Changing an antibody against a charged and aromatic surface on a DUF3990 domain-containing protein

A surface that mixes rings, charges and greasy patches is hard to bind, because each kind of neighbor asks for something different. Aromatic rings and prolines suit broad, mostly nonpolar side chains. Lysines and arginines call for acids, and an acid calls for a base. Exposed backbone can be met by hydrogen bonds. An antibody loop crossing such a surface has to change its chemistry every residue or two.

The target here is a DUF3990 domain-containing protein from Candidatus Parcubacteria bacterium, and the binder is an antibody Fv with a heavy and a light chain. Every structure and every outcome below was computed, and none was measured at the bench. Residues are numbered sequentially along each chain.

Target sequence: MTYLYHGSTTQNLKILEPRKRHTPYGEMNASIYATPSPAFAAAHSFPWTTDEGVELNVHGDHIVLTLPIGMKVRLQVPVSIYKVEDTGFVPTVKEITGYTWHTEQPVEIIEEIKYLSVEEAIVRSGGEVKYI
Starting antibody, the first parent sequence: VH: EVQLVQSGAEVKKPGESLKISCKGSGYNFSKSYLGWVRQMPGEGLEWLGIIDIADSDTKYSPSFQGQVTISVDKSINTAYLHWSSLKASDTAMYFCARYKTPYEGLIVVSLGFDPWGQGTLVTVSS VL: EIQMTQSPSTLSASVGDRVTITCRASQSISNDLAWYQQKPGKAPKLLIYKASTLQSGVPSRFSASGSGTEFTLTISGLQPDDFATYYCQQYYSVFTAFGQGTKVEIK

In silico complex, binder last:
């Protein structure tokens, strides 16, 4: 694969910079995270937890984000999907195999794809949003 | 509702083994992180270690490495804290607590503990 | 090893008072700090995470601020239910640590 994607509500970036993250399992240096799936990137462009009733199901190349109808408003924010080359990225061990990759080096953005909402970004990228 | 329910109070003698339990319900236990915290009588909170439930990977506080074992049985949504040989200085309240772990940009991050179990009082005396 | 120091150790106050509890870290922990309330014989309860974000269901009289090495928890208009011991926790490191606690007592 030659391209990876990073979703963010921060728009107009020209370069992605590594950020230090403090995870429960304690093994990540300052990194940039990206995925071969633009829909998966879009689904992770806003924070959520399973306690909120959010589920992300991955079936091959298709992703389905399922969430309570009351959370629909949280998907109505502008978002960008940033396209980068996969050079220097390695799989992130504790995350879904093949879907989360990381690098410790700054990465130039090849393309920024802007969407009016996270929901639009998911659907336009080939994913599905279901409300329950 | 999200709950952690711990096993009942224990009264033991030095040298005995003990395994106390923490059962999770109301959430995806298998895709979570659990910590154990000790509180000695009249004292503060001390973190003992973490278990990544998904792969049973553990990490211990340097102060407690080799003194306790954290384990899990995913088939019954239960984590354990185990001593092979208790000491009087092990007398304390022991809490399990779930890591609050939202996703943030394709990675899970830690935001402290929520919820906590009700605690298990362990008394070790001659 | 990141050490957390709380002050004061004990605080006497009356219902309606504004009380402030301070937590200091031995090195910068950014905003990776939580506050807990614990009553005798009970488990701690999460009040604040990310240094200033109120946990769902926590009364708005609780607030907190800080980043780096110095953090505060404030209770505006102390209620009878608020007499308890309060702990800060850094979760910046996998080797997480708690402050020694601040007991808030009725005057």
């Amino acid at each position: 694969m030659t391209y990876l994607y990073h979703g963010s509500t921060t728009q107009n970036l020209k370069i992605l910079e590594p950020r230090k993250r403090h995870t429960p399992y304690g093994e990540m240096n300052a990194s940039i995270y990206a995925t071969p799936s633009p829909a998966f990137a879009a689904a992770h462009s806003f924070p959520w937890t399973t306690d909120e009733g959010v589920e992300l199901n991955v079936h091959g190349d298709h992703i389905v984000l399922t969430l309570p109808i009351g959370m629909k408003v949280r998907l109505q924010v502008p978002v960008s999907i940033y396209k980068v080359e996969d050079t220097g990225f390695v799989p992130t061990v504790k995350e879904i195999t093949g879907y989360t990759w990381h690098t410790e080096q700054p990465v130039e953005i090849i393309e920024e794809i802007k969407y009016l909402s996270v929901e639009e970004a998911i659907v336009r990228s080939g994913g599905e949003v279901k409300y329950i | 509702e999200v709950q952690l329910v711990q096993s009942g109070a224990e009264v033991k003698k030095p040298g005995e083994s003990l395994k106390i339990s923490c059962k999770g319900s109301g959430y995806n236990f298998s895709k979570s992180y659990l910590g154990w915290v000790r509180q000695m009588p009249g004292e503060g909170l001390e973190w003992l270690g973490i278990i990544d439930i998904a792969d049973s990977d553990t990490k211990y506080s340097p102060s407690f490495q080799g003194q306790v074992t954290i384990s899990v049985d995913k088939s019954i949504n239960t984590a354990y804290l185990h001593w092979s040989s208790l000491k009087a200085s092990d007398t304390a309240m022991y809490f399990c607590a779930r890591y609050k772990t939202p996703y943030e940009g394709l990675i899970v991050v830690s935001l402290g503990f929520d919820p906590w179990g009700q605690g298990t009082l362990v008394t070790v005396s001659s | 090893e990141i050490q957390m120091t709380q002050s004061p150790s004990t605080l006497s106050a009356s219902v309606g008072d504004r009380v402030t509890i301070t937590c200091r870290a031995s090195q910068s922990i950014s905003n990776d700090l939580a506050w807990y309330q614990q009553k005798p014989g009970k488990a701690p309860k999460l009040l604040i995470y990310k240094a200033s974000t109120l946990q769902s269901g926590v009364p708005s009289r609780f607030s907190a601020s800080g980043s780096g090495t110095e953090f505060t928890l404030t209770i505006s208009g102390l209620q009878p239910d608020d007499f308890a011991t309060y702990y800060c926790q850094q979760y910046y490191s996998v080797f997480t640590a708690f402050g020694q606690g601040t007991k808030v007592e009725i005057k």

In the starting model, heavy Y33, I50 and Y99 lay against target P24, and heavy D52, D55 and D57 all faced target K94. The long third heavy loop did most of the remaining work: L106 sat among target Y33, A34, T35, F40 and H44, while Y103 met target H44 and W48. The light chain added D32 and Y92 at target H22, and V94 at target G26.

The first round made one change, heavy Y99L, and it ranked lower than the parent sequence, which stayed in place. Y99 had rested on target P24, and with leucine the model gave no dependable placement. Leucine is greasy but has no aromatic ring, which may be what this proline missed.

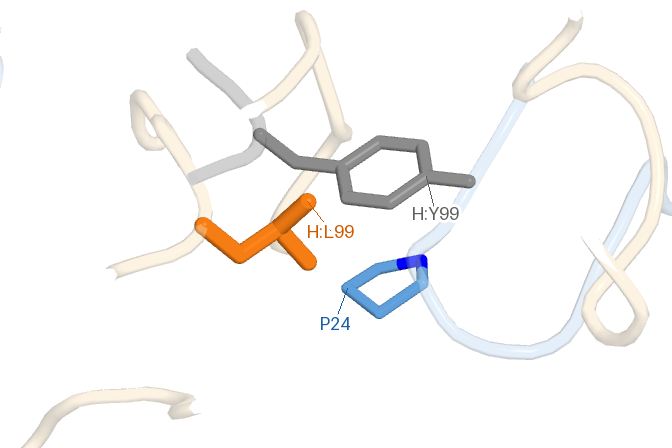
Heavy Y99L in close-up, with the old side chain in gray, the new one in orange and target P24 in blue. In every panel, a dashed line is a polar contact in that particular model; a bond that most other predictions lack is treated as absent in the text.

The second round joined heavy D52I + light Y91F, and computed binding went down by a large margin, so the parent sequence was kept. D52 had paired its charge with target K94, while light Y91 had only grazed target H22. No trustworthy pose remained. Isoleucine cannot answer a lysine's charge, a likely part of the loss, though the two changes were not separated.

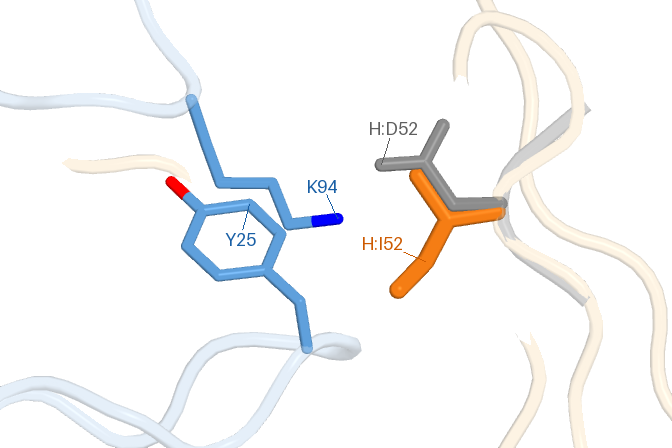
Heavy D52I laid onto the earlier design's pose, with target Y25 and K94.

Heavy Y99W + heavy L106I + light D32E came next, and the trio was predicted to be strongly damaging; the parent sequence did not change. The old residues had touched target P24, the pocket around F40 and H44, and H22 in turn. All three replacements resemble what they replaced, and with the pose lost, the contacts do not explain so large a drop.

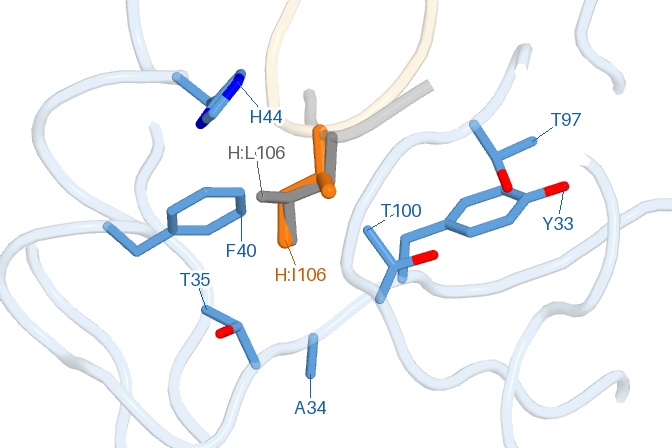
Heavy L106I in close-up, with target Y33, A34, T35, F40, H44, T97 and T100.

In the fourth round heavy L106S stood alone, and predicted affinity fell far below that of the parent sequence, which was retained. L106 had filled a mostly nonpolar stretch of the target, from Y33 to H44. Serine is small and polar, so in this parent it probably left that stretch poorly covered; the model could not settle the variant on the target.

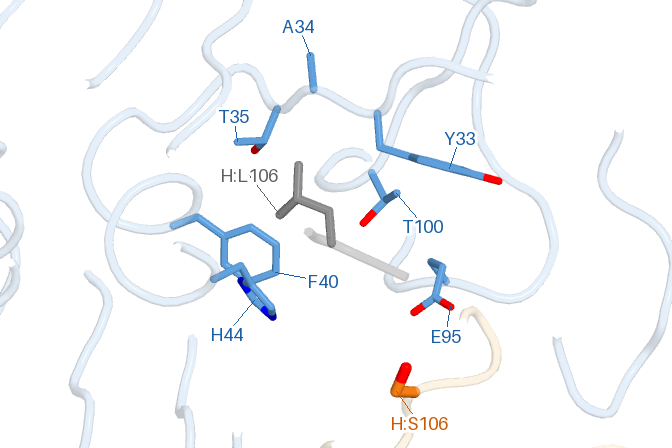
Heavy L106S laid onto the earlier design's pose, with target Y33, A34, T35, F40, H44, E95 and T100.

The fifth round combined heavy D57P + heavy L106A + light D32G, which ranked much lower, and nothing was carried forward. The parent had a salt bridge from D57 to target K94, leucine contacts at 106 and a hydrogen bond from light D32 to target H22. Each replacement offers less to bind with, and two acids were gone, but the round cannot say which loss mattered most.

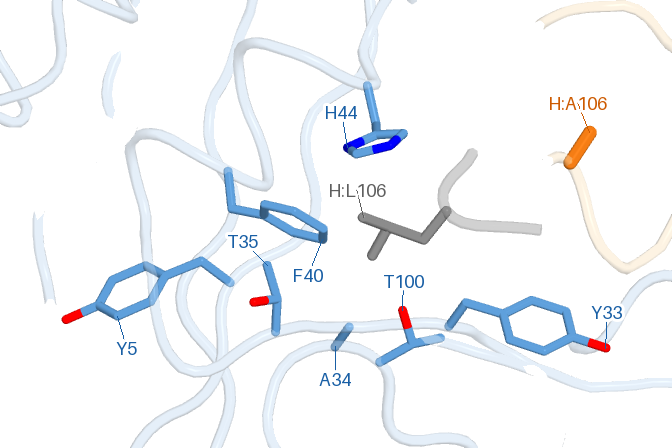
Heavy L106A laid onto the earlier design's pose, with target Y5, Y33, A34, T35, F40, H44 and T100.

Heavy D55A was the only change in round six, and it was expected to hurt badly; the parent sequence stayed. D55 was one of three heavy-chain acids facing target K94. Alanine has no charge, and the remaining two acids were evidently not enough to hold a convincing pose in the model. Because the change was made alone, the result belongs to this position.

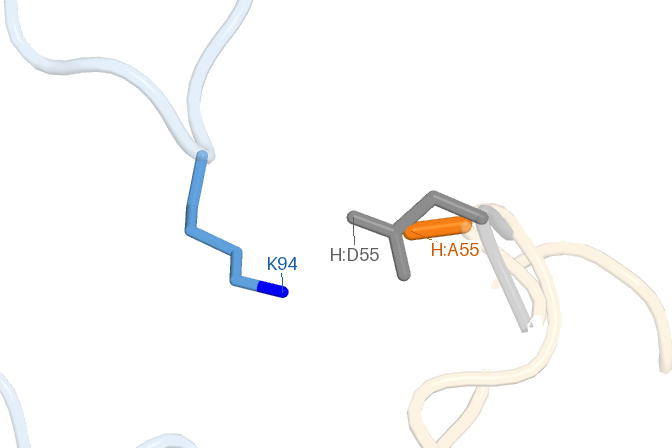
Heavy D55A laid onto the earlier design's pose, with target K94.

Round seven brought heavy Y33E + heavy Y103L + heavy L106W, and computed binding dropped far below the parent sequence, which was kept. Y33 had touched target P24 and Y25, Y103 had met H44 and W48, and L106 had sat near F40. The variant had no reliable placement. Glutamate puts a charge where a ring had met a proline and a tyrosine, a plausible contributor among three.

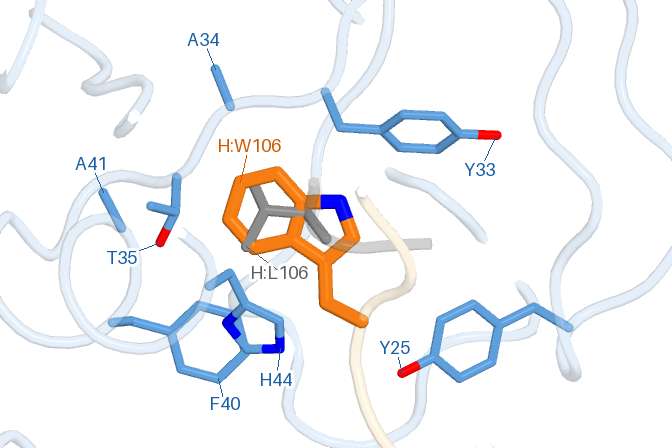
Heavy L106W in close-up, with target Y25, Y33, A34, T35, F40, A41 and H44.

The eighth round paired heavy Y99V + heavy L106H, and it too ranked far lower, leaving the parent sequence as it was. Valine replaced the ring against target P24, and histidine replaced the leucine beside target F40 and H44. Histidine is more polar than leucine and may suit that patch less well, but the pair was never split.

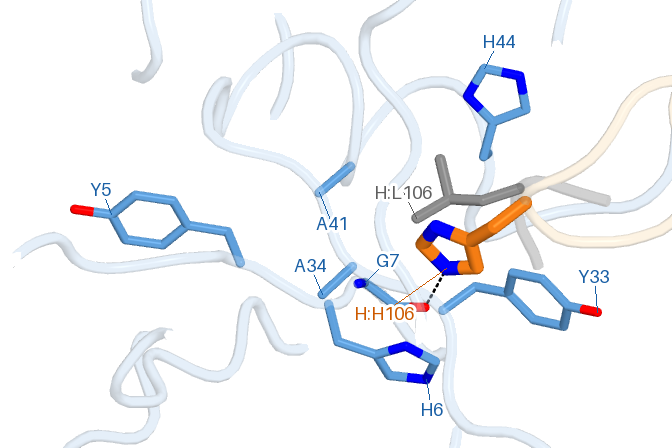
Heavy L106H in close-up, with target Y5, H6, G7, Y33, A34, A41 and H44.

Heavy I107H, alone in round nine, was predicted to be severely damaging and was not adopted. I107 had made nonpolar contact with target R21, T23 and Y33. Histidine is more polar, which probably weakened that contact, and the model no longer held the antibody firmly in one place.

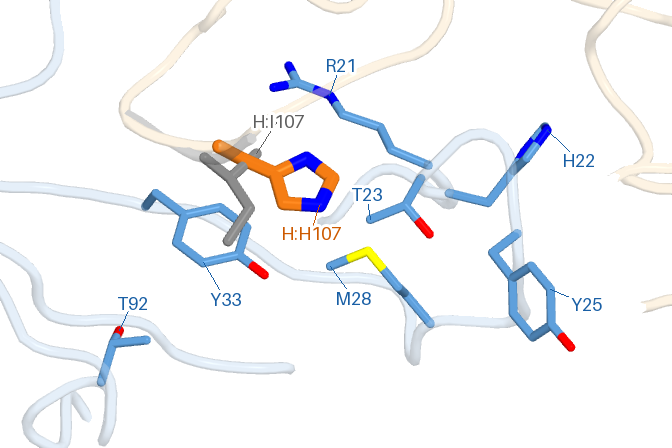
Heavy I107H in close-up, with target R21, H22, T23, Y25, M28, Y33 and T92.

In round ten the single change was heavy P102E, and predicted affinity rose far above that of the parent sequence, so E102 was carried forward. P102 had only brushed target W48 and T49, whereas E102 rested against P47 and T49. Neighboring heavy T101 gained hydrogen bonds with target T50, some through its backbone. Contacts from Y103 to H44 and from I107 to T23 disappeared. Glutamate's longer side chain may explain the better contact; no charged partner was seen for it.

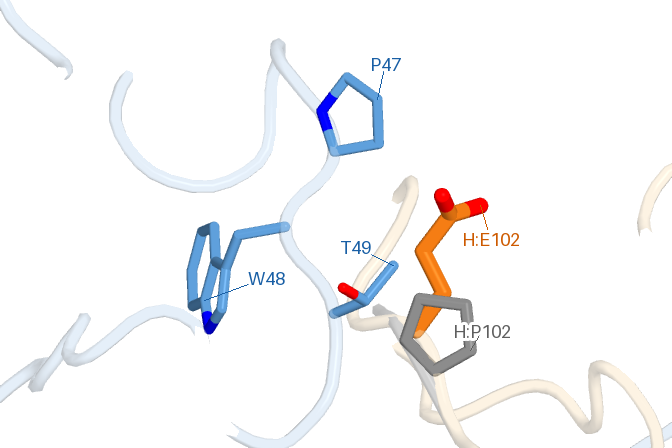
Heavy P102E in close-up, with target P47, W48 and T49.

Round eleven changed heavy T58V + heavy E102K + heavy Y103I, and it ranked lower than the new parent sequence, which stayed. K102 still touched target P47 and T49, and I103 kept both its contact and its backbone hydrogen bond with W48. Heavy K100 even gained a salt bridge with target D51. But T58's backbone hydrogen bond to target Y25 was lost, as were one from T101 to T50 and one from the backbone of L106 to T100. Those losses may have outweighed the gains.

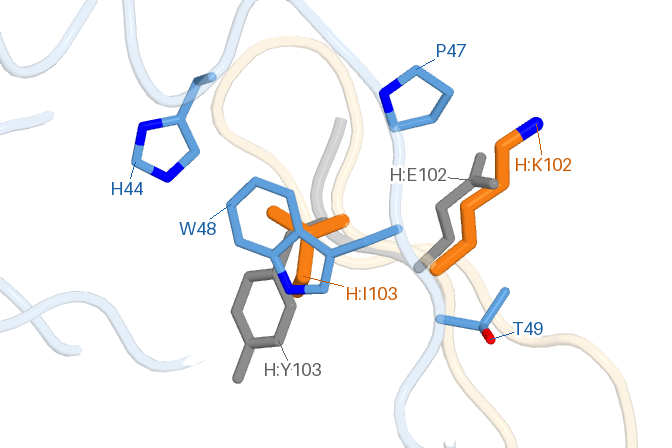
Heavy Y103I and E102K in close-up, with target H44, P47, W48 and T49.

Heavy D57W + heavy Y103F + heavy S110E made up round twelve, and computed binding went down sharply; the parent sequence was unchanged. D57 had bonded with target Y25, Y103 had met W48, and S110 had shared a backbone hydrogen bond with H22 beside P24. None of this survived in a dependable pose. Tryptophan at 57 removes an acid near target K94, one possible cause among the three changes.

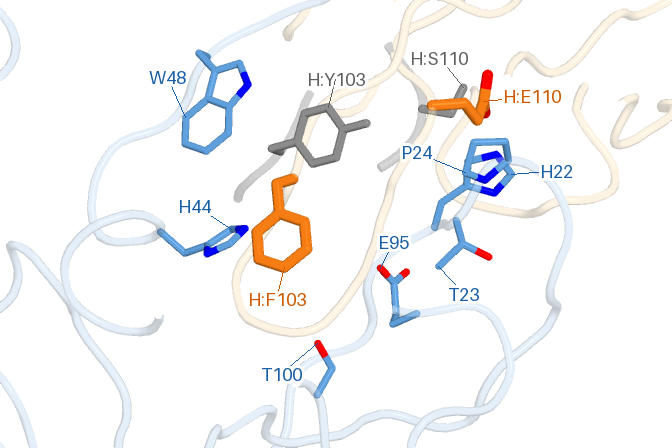
Heavy Y103F and S110E laid onto the earlier design's pose, with target H22, T23, P24, H44, W48, E95 and T100.

Round thirteen joined heavy Y103V + light D32N, and the pair ranked higher, so both were carried forward. V103 kept the contact and the backbone hydrogen bond with target W48, and light N32 now lightly touched target H22. Yet two of T101's hydrogen bonds to T50 and a salt bridge from heavy E104 to target R19 were lost. The contacts do not account for the gain, and the two changes share it.

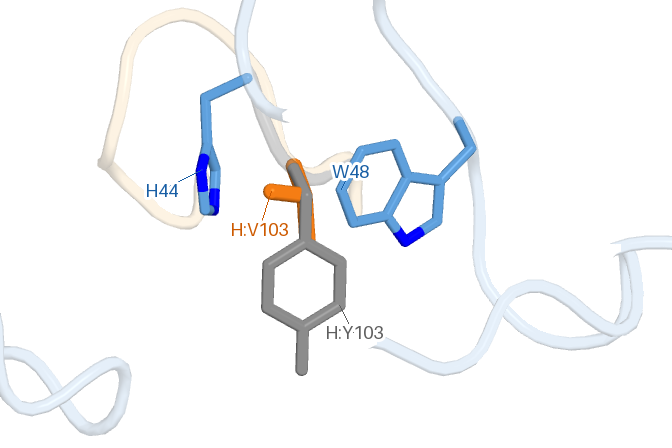
Heavy Y103V in close-up, with target H44 and W48.

Heavy D57S + heavy T58N + heavy L111R followed, and the set was predicted to be disadvantageous, so the parent sequence held. S57 hydrogen-bonded with target Y25 and K94, and N58 grazed Y25, but R111 lost the contact L111 had made with T49. Serine carries no charge, so it could not replace D57's salt bridge with K94, which may be part of the cost.

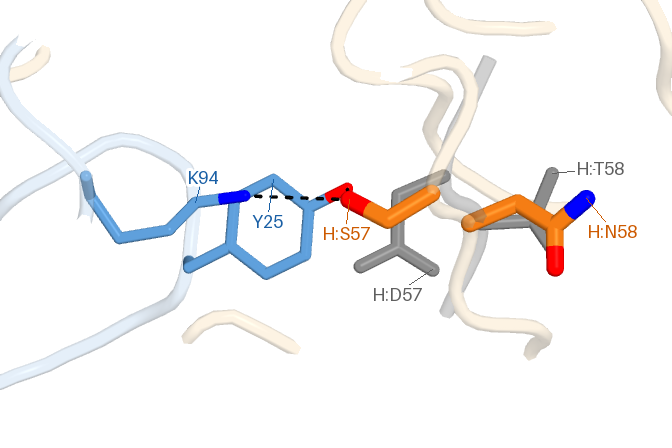
Heavy D57S and T58N in close-up, with target Y25 and K94.

Round fifteen changed heavy I50M + heavy V108A + heavy V109L, and computed binding went up; all three joined the parent sequence. M50 touched target Y25 as well as P24, and L109 settled on R21, while A108 made only slight contact. Salt bridges from D52 to K94 and from R98 to D51 vanished, though D52 now hydrogen-bonded with Y25. The larger nonpolar side chains at 50 and 109 may have helped, but no single change can be credited.

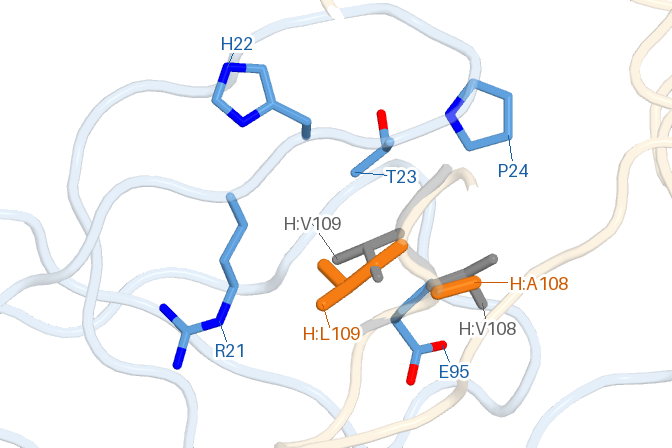
Heavy V109L and V108A in close-up, with target R21, H22, T23, P24 and E95.

Round sixteen combined heavy G105Q + heavy L106S + heavy S110N, and the trio was predicted to be advantageous and was carried forward. The side chain of Q105 hydrogen-bonded to the backbone of target G7 and H44 and touched H6 and Y33. S106 met F40, H44 and E95 and bonded with T100, and N110 kept its predecessor's contacts. Polar Q105 and S106 could use hydrogen bonds here. Serine at 106 had failed alone in the first parent, so its value seems to depend on the surrounding sequence.

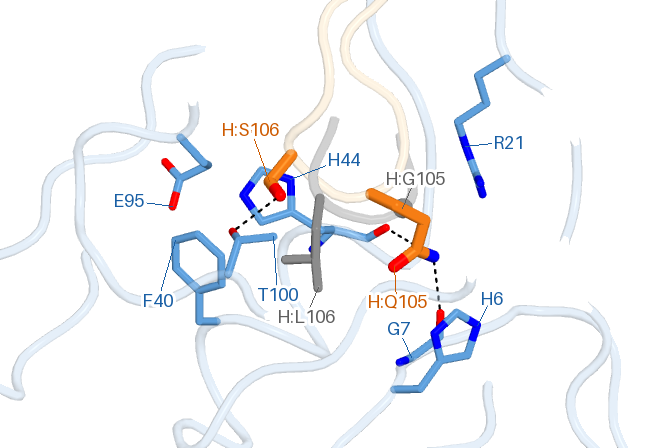
Heavy L106S and G105Q in close-up, with target H6, G7, R21, F40, H44, E95 and T100.

That last sequence was the best of all, and its predicted affinity was far higher than the starting antibody's.

Final antibody: VH: EVQLVQSGAEVKKPGESLKISCKGSGYNFSKSYLGWVRQMPGEGLEWLGMIDIADSDTKYSPSFQGQVTISVDKSINTAYLHWSSLKASDTAMYFCARYKTEVEQSIALNLGFDPWGQGTLVTVSS VL: EIQMTQSPSTLSASVGDRVTITCRASQSISNNLAWYQQKPGKAPKLLIYKASTLQSGVPSRFSASGSGTEFTLTISGLQPDDFATYYCQQYYSVFTAFGQGTKVEIK

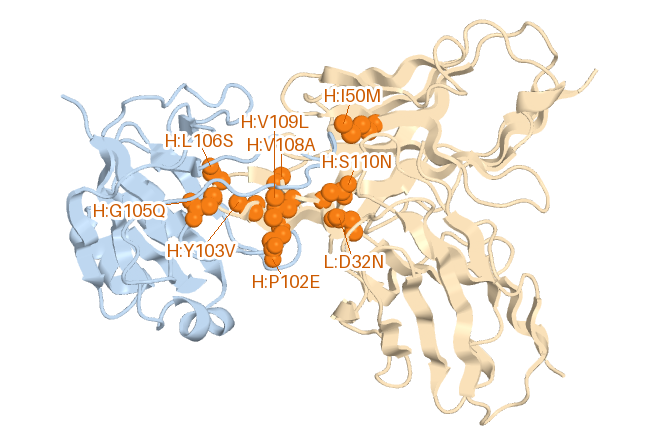
The whole final complex, with the target in pale blue, the antibody in pale orange and the side chains that differ from the start as orange spheres.

What does this target want from a binder? The predictions favor an aromatic residue at heavy 99 against target P24, with Y33 nearby on P24 and Y25. Leucine at 99 hurt on its own, while tryptophan and valine failed only in company. They favor acids at heavy 52, 55 and 57 around target K94 and Y25. The case is cleanest at 55, where alanine alone was costly.

In the third heavy loop, the clearest gain was glutamate in place of proline at 102. Valine at 103 did well alongside light N32, while leucine, isoleucine and phenylalanine there appeared only in losing sets. Position 107 favors a nonpolar side chain, since histidine alone was damaging. Glutamine at 105, serine at 106 and asparagine at 110 are best treated as a set, as are methionine at 50, alanine at 108 and leucine at 109. On the light chain, Y92 met target H22 and E27, and V94 met Y25.

The predictions advise against giving up the acids near K94, against a polar residue at 107, and against moving serine 106 into another sequence without its partners. Glutamate at 33 or 110 and arginine at 111 also look risky, though each was seen only in a mixed round. One blemish remains in the final model: heavy D114 lies close to target D51, and two like charges are expected to repel.